Substitutions in a helical minibinder against an autophagy-related protein

The target is a eukaryotic autophagy-related protein, or possibly one domain of it: MLVQVIVEKAGRSDVPDIDKKKYLVPADLCIGQFVYVVRKRIKLSAEKAIFVFVDNILPPSASLMSKIYEDHKDEDGFLYMTYSGENTFGSSENH

The starting binder has 90 residues: MTKEKRKQLVKAALKLTKVAVMMVKKYEKAGNKEELKDWKKELKDLFILLVKEGAFDKEGNAQGTEEEAKEYEEQLKDFTKEERKETMNQ

In silico complex, binder last:
Amino acid sequence: MLVQVIVEKAGRSDVPDIDKKKYLVPADLCIGQFVYVVRKRIKLSAEKAIFVFVDNILPPSASLMSKIYEDHKDEDGFLYMTYSGENTFGSSENH
Amino acid sequence: MTKEKRKQLVKAALKLTKVAVMMVKKYEKAGNKEELKDWKKELKDLFILLVKEGAFDKEGNAQGTEEEAKEYEEQLKDFTKEERKETMNQ
């Protein structure tokens, strides 16, 4: 089982753009494993953090991609994931 | 990076590489040049990552303990040693 994923940069983040946005991901991968691959694609400096959001929340790293896909897939059939250098994307701590 | 985090990265990259191999073969048979080009790039980028992390050498041989190497070969059995070597020589 494969899930369709689009990875995009959060508009307010200063991290580098990713060179590939569309992924087919095995459903039994956990999001933490997938994020490690995304991090390697972005080529961040070693001291910078990356945070990956789905529907403006930071999913637990052990969450299965299949579960996230079923809960958060868009009407177009893609799961949208947004990466940022900040962990406050869409948080309840609005300014 | 810790040894455990490196193992998790290798596991993820293997699974994604297996998908990329499948998609390359699919679009080769279909004659879809645009998708084939995209999936060949993804396959190359993923396999380079596996080589950098020590799961394979540049000749396409699986590395690690005997058990690890057998697992890596099984996961990528549809990606032949000749294909791996060719991918690294591009």

The site spans two neighbouring surfaces of the target. Strand residues L2, Y23, L24, V25 and P26 form a largely nonpolar patch, while a helix presents Q33, Y36, V37 and the basic pair K40 and R41. Target loops add D19, K20, D28 and L29. Helix 1 of the binder lies across both surfaces, and helix 2 mainly meets the charged residues. Below, target residues are always labelled as such, and all others belong to the binder.

All structures and effects described here are computed by a predictive model, not measured. Each variant is made from the best design so far, called the incumbent, and is ranked against it.

The first variant, D38W, replaces a helix 2 aspartate that only grazes target K20. It ranks worse than the starting design, which remains the incumbent. The variant cannot be placed on the target with confidence, so no contacts explain the loss. A bulky ring may simply be a poor fit at this polar edge.

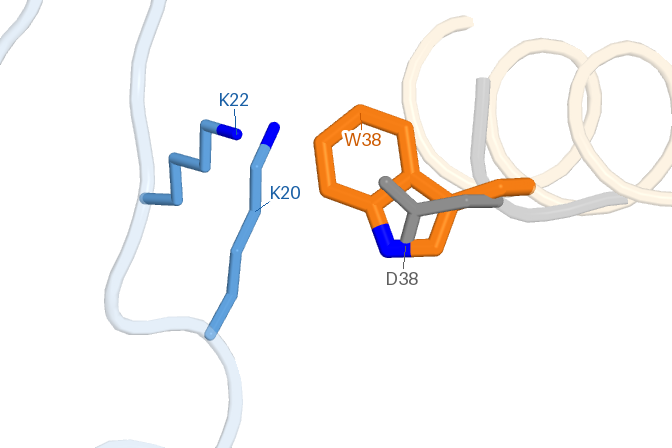
D38W is shown near target K20 and K22, with the old side chain in gray, the new one in orange and target residues in blue. These views use one predicted model apiece and draw its polar contacts as dashes; the description keeps to bonds found in a majority of the models.

K15M alters a helix 1 lysine that forms a salt bridge with target D28 and rests against target L29. Predicted affinity is higher, and the variant becomes the incumbent. Methionine gives up the salt bridge but lies against target P26, D28 and L29. A flexible nonpolar chain probably gains more by covering the proline and leucine than lysine gained from its charge pair.

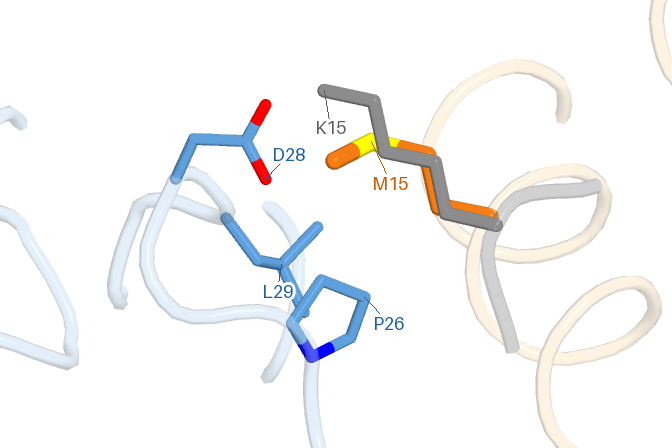
K15M is shown with target P26, D28 and L29.

E42Q+A62P changes a helix 2 glutamate, which touches target K20 and pairs with target R41, along with a loop alanine that has no lasting target contact. The variant ranks far worse and is set aside. Q42 now hydrogen bonds to the backbone of target K22 and meets target Y23, while P62 stays out of contact. Helix 1 contacts also shift, and E53 loses its salt bridge to target K40. Removing an acid beside the target's basic pair is a plausible cause, but an effect of proline on the fold cannot be excluded.

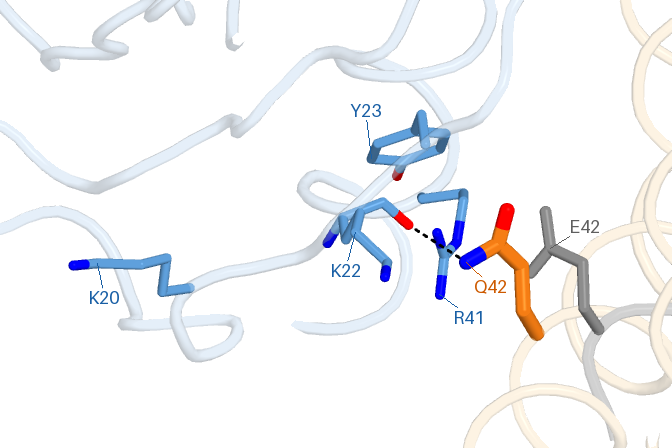
E42Q is shown among target K20, K22, Y23 and R41.

In L49D, an acid replaces the helix 2 leucine that leans on target K40. The ranking is essentially unchanged, so the incumbent stays. D49 keeps that contact and forms a salt bridge with target R41, but E42 and D45 lose theirs to the same arginine. The new charge pair appears to substitute for existing ones without adding to them.

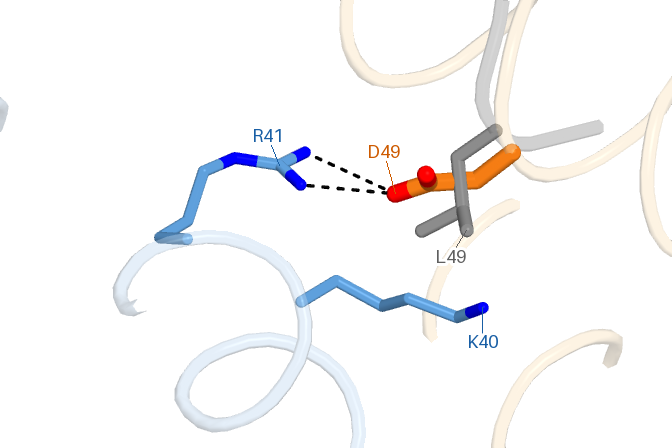
L49D is shown beside target K40 and R41.

Q8W+L49Q alters both interface helices. Q8 hydrogen bonds to target Q33 and lies against target Q33 and Y36, while L49 contacts target K40. The pair is predicted to weaken binding greatly and is not kept. No reliable bound arrangement emerges. Since position 49 has already accepted aspartate, suspicion falls on exchanging the glutamine's hydrogen bond for a large ring at position 8, although neither mutation is tested alone.

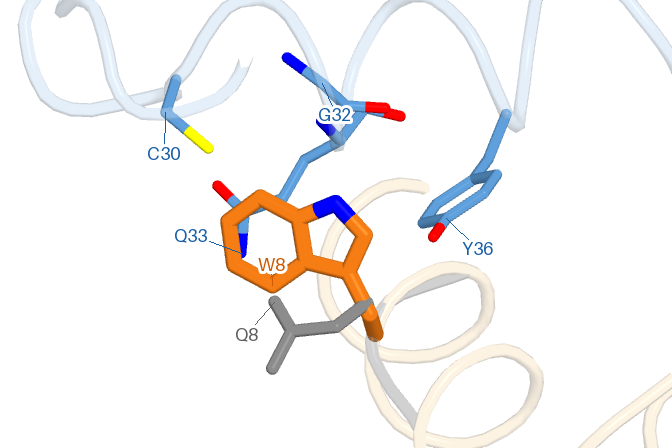
Q8W is shown with target C30, G32, Q33 and Y36, with the variant superimposed on the earlier design's pose.

K5E reverses the charge of a helix 1 residue that sits against target Y36. This variant ranks far better and becomes the incumbent, now carrying K5E+K15M. E5 touches the same tyrosine, so the contacts do not account for the gain. Glutamate may be better suited to the approach of a target helix bearing K40 and R41. It may also stabilize the binder, since negative charge is generally favorable near the start of a helix.

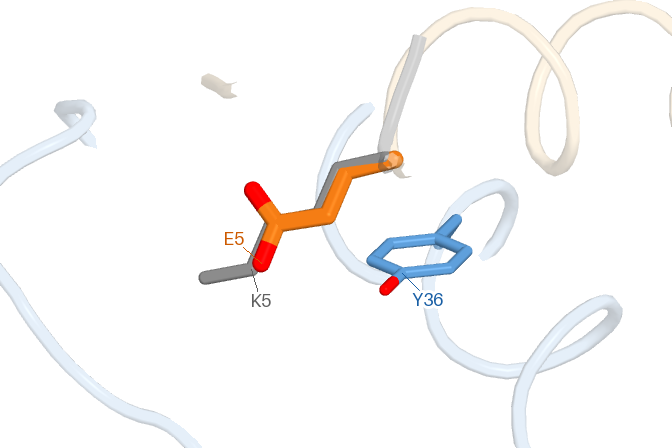
K5E is shown against target Y36.

A13L+K52E changes a helix 1 alanine that scarcely reaches target V37 and a helix 2 lysine with no persistent target contact. Together they are predicted to strengthen binding, and both join the incumbent. L13 packs against target V37, and E52 just brushes target K40. Leucine may fill spare room beside the valine, while the charge reversal may ease the approach to a basic surface. Their contributions cannot be separated.

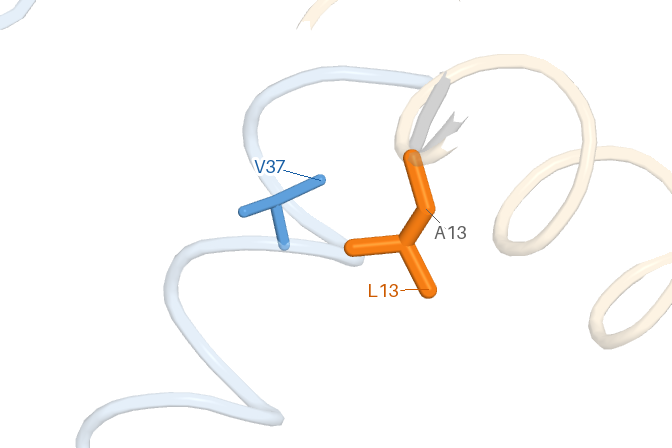
A13L is shown next to target V37.

K11M replaces a helix 1 lysine in marginal contact with target Q33. Predicted affinity is about the same, and the mutation is not retained. Methionine makes equally little contact with the glutamine. A more hydrophobic side chain presumably offers little where there is almost no target surface for it to cover.

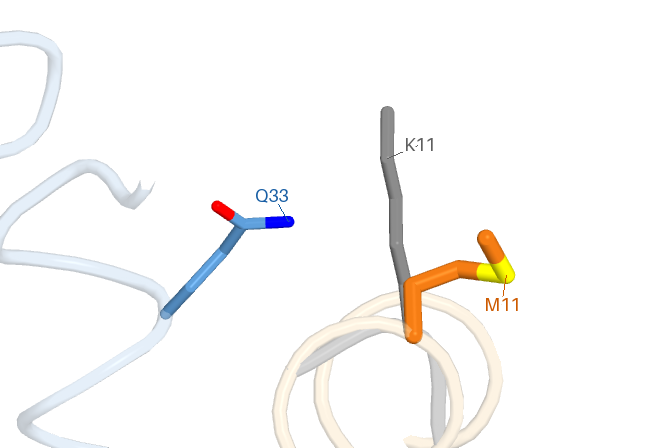
K11M is shown near target Q33.

M22E+L49D introduces acids at a helix 1 methionine that skims target L2 and at the leucine beside target K40. The variant ranks level with the incumbent, which is retained. E22 has no stable target contact, and D49 again touches target K40 and pairs with target R41. D45 loses its bridge to that arginine but also moves clear of the like-charged target D19, and L13 loses its packing on target V37. These gains and losses may roughly cancel.

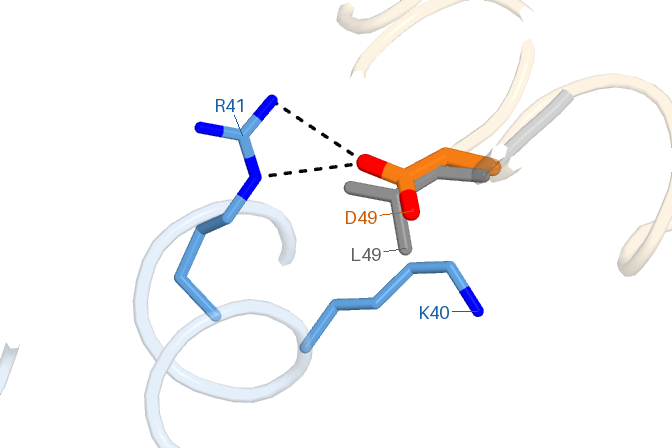
The L49D mutation of this pair is shown with target K40 and R41.

M15F+D45W places an aromatic residue on each interface helix. M15 covers target P26, D28 and L29, whereas D45 pairs with target R41 and lies close to target D19. Predicted affinity is much lower, and both mutations are dropped. F15 keeps target P26 and L29 but not D28, and W45 lies against target V37, K40 and R41. Q8 gains packing on target Q33, while L13 loses target V37. The tryptophan may crowd L13 as well as removing a salt bridge, though either mutation could contribute to the loss.

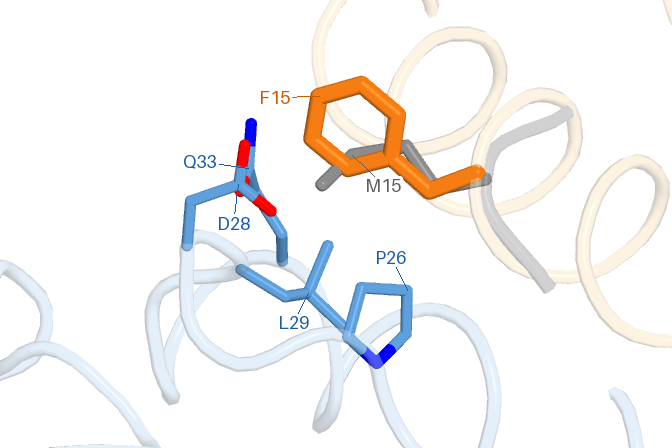
M15F is shown with target P26, D28, L29 and Q33.

M15Y+V19I changes the same methionine and the valine one helical turn away, which contacts target L2, L24 and P26. The variant ranks worse, leaving the incumbent in place. Y15 touches target P26 and D28 and hydrogen bonds to the aspartate, but loses target L29. I19 retains target L2 and P26 but loses L24. The larger side chains seem to fit the nonpolar patch less well despite the new hydrogen bond, although the share due to each is unknown.

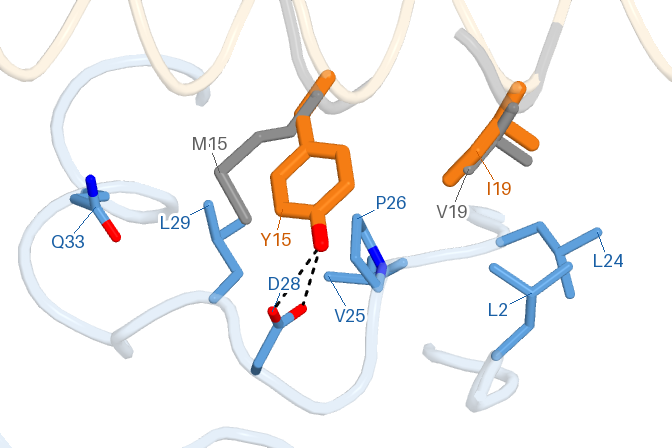
M15Y+V19I is shown with target L2, L24, V25, P26, D28, L29 and Q33.

L9W enlarges a helix 1 leucine nestled against target Y36, V37 and K40. It is predicted to weaken binding sharply, so leucine stays. Tryptophan reaches the same residues, but L13 loses its packing on target V37, and D45 parts from target R41 and D19. The ring probably props the binder away from the target helix, spoiling the fit beyond its own position.

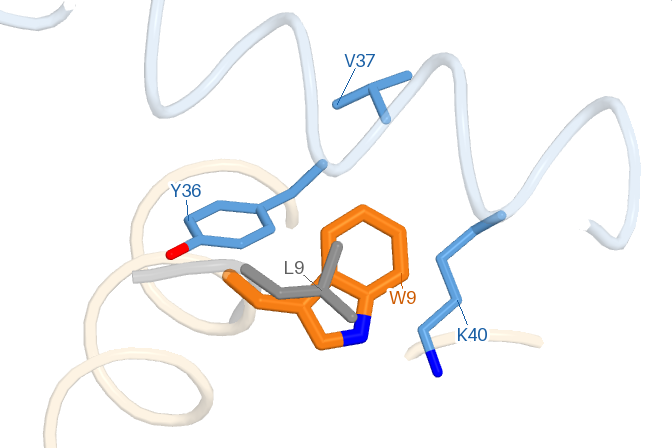
L9W is shown against target Y36, V37 and K40.

L46F alters a helix 2 leucine that makes only glancing contact with target R41. The ranking hardly moves, and the incumbent stands. Phenylalanine reaches target Y23, so an added aromatic contact does not necessarily raise predicted affinity. This one may be too peripheral to matter.

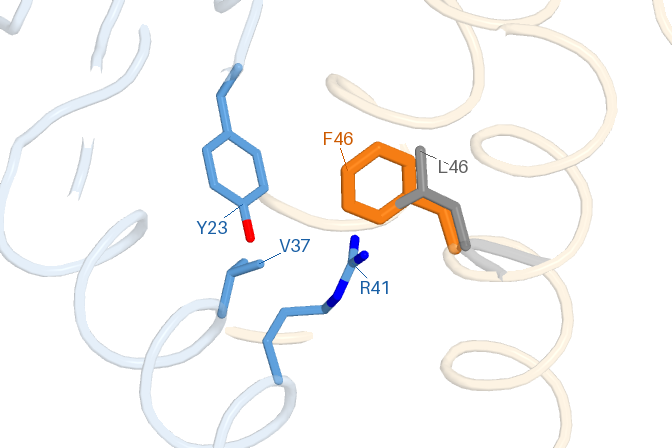
L46F is shown with target Y23, V37 and R41.

L49S puts a small polar residue in place of the leucine against target K40. Predicted affinity is similar, and the mutation is not carried forward. Serine still touches the lysine, while L13 loses its packing on target V37 and D45 is no longer close to target D19. Taken with L49D, this suggests that position 49 does not need a large hydrophobic side chain.

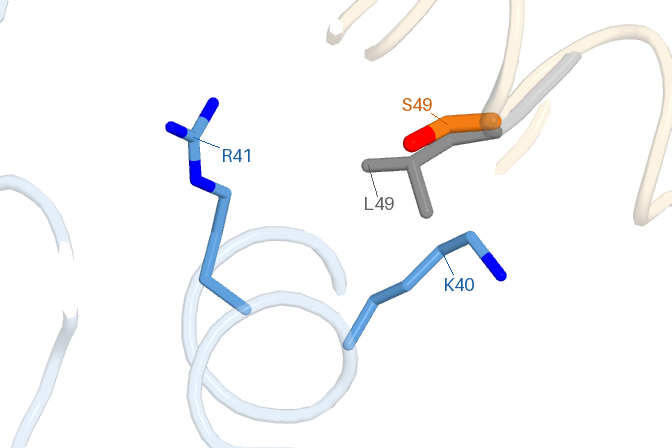
L49S is shown beside target K40 and R41.

M15W changes only the methionine lying over target P26, D28 and L29. It ranks worse, and methionine is kept. Tryptophan contacts the same residues, so the difference probably lies in how well it fits them. All the variants with an aromatic residue here have lower predicted affinity, and this one isolates the effect. A slender, flexible chain may follow the surface better than a rigid ring.

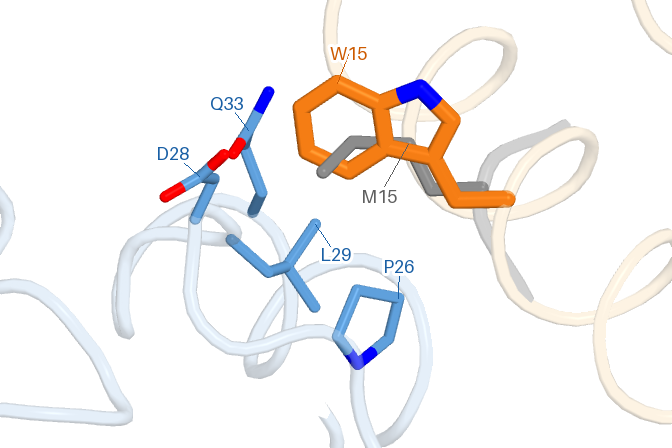
M15W is shown with target P26, D28, L29 and Q33.

T87I changes a helix 4 threonine that has no sustained contact with the target. Predicted binding is effectively unaltered, as is the incumbent. Isoleucine likewise stays off the target, which is consistent with a neutral change outside the interface.

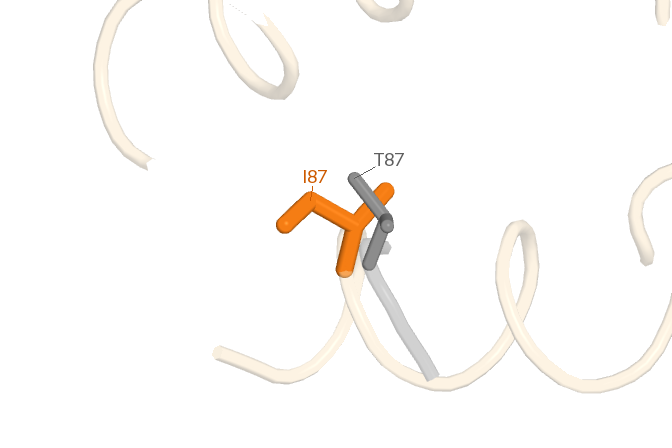
T87I is shown with no target residue near enough to draw.

L46T places a smaller, polar side chain at the leucine that grazes target R41. It ranks about the same and is not adopted. Threonine touches the arginine just as lightly. Since both phenylalanine and threonine are tolerated, position 46 appears to contribute little.

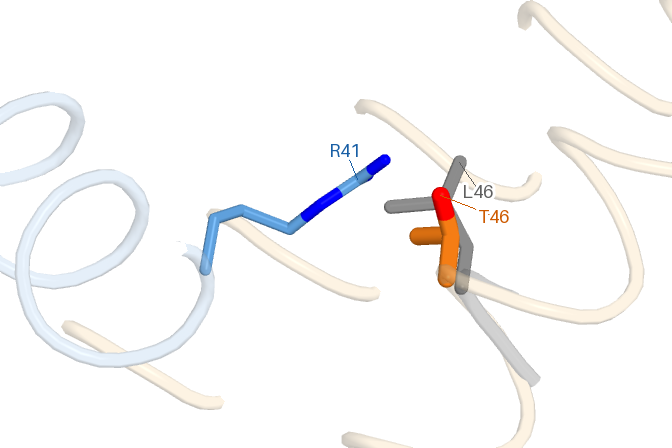
L46T is shown near target R41.

The best design overall carries K5E+A13L+K15M+K52E. It ranks far better than the starting binder, and its interface is predicted with confidence.

Its sequence is: MTKEERKQLVKALLMLTKVAVMMVKKYEKAGNKEELKDWKKELKDLFILLVEEGAFDKEGNAQGTEEEAKEYEEQLKDFTKEERKETMNQ

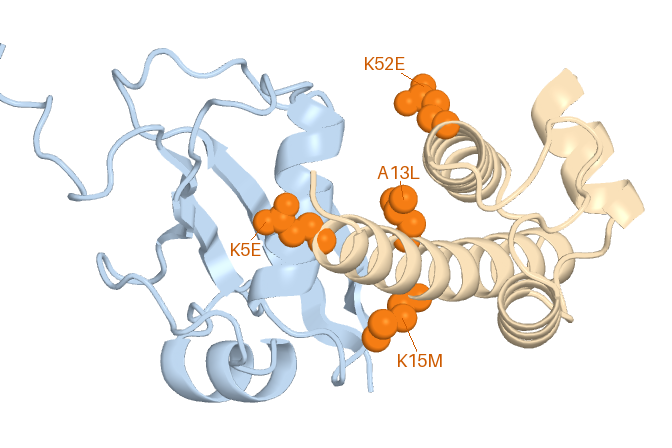
The final complex is shown with the target in pale blue, the binder in pale orange and the side chains that differ from the start as orange spheres.

Against this target, the predictions favor a helix 1 face built from aliphatic side chains of moderate size. L9, L13 and L16 gather around target V37, while V19 and M23, joined by W39 from helix 2, cover the strand surface around target L24. At position 15, methionine is preferred to lysine or tryptophan for the surface formed by target P26, D28 and L29. Near the start of the helix, Q8 supplies a hydrogen bond to target Q33, and glutamate is strongly preferred to lysine at position 5.

On helix 2, the favored design meets the target's basic pair with acids: E42 and D45 pair with target R41, and E53 with target K40. The individual worth of these bridges is not isolated, and the support for E52 is shared with L13. A further acid at position 49 brings no predicted gain, and positions 11, 46, 49 and 87 tolerate the replacements tried.

The predictions chiefly argue against added bulk. Tryptophan lowers predicted affinity at positions 9, 15 and 38, most severely at 9. Variants that replace Q8, E42 or D45 also rank far worse, although each carries a second mutation, so the cautious choice is to keep these polar contacts around the nonpolar centre.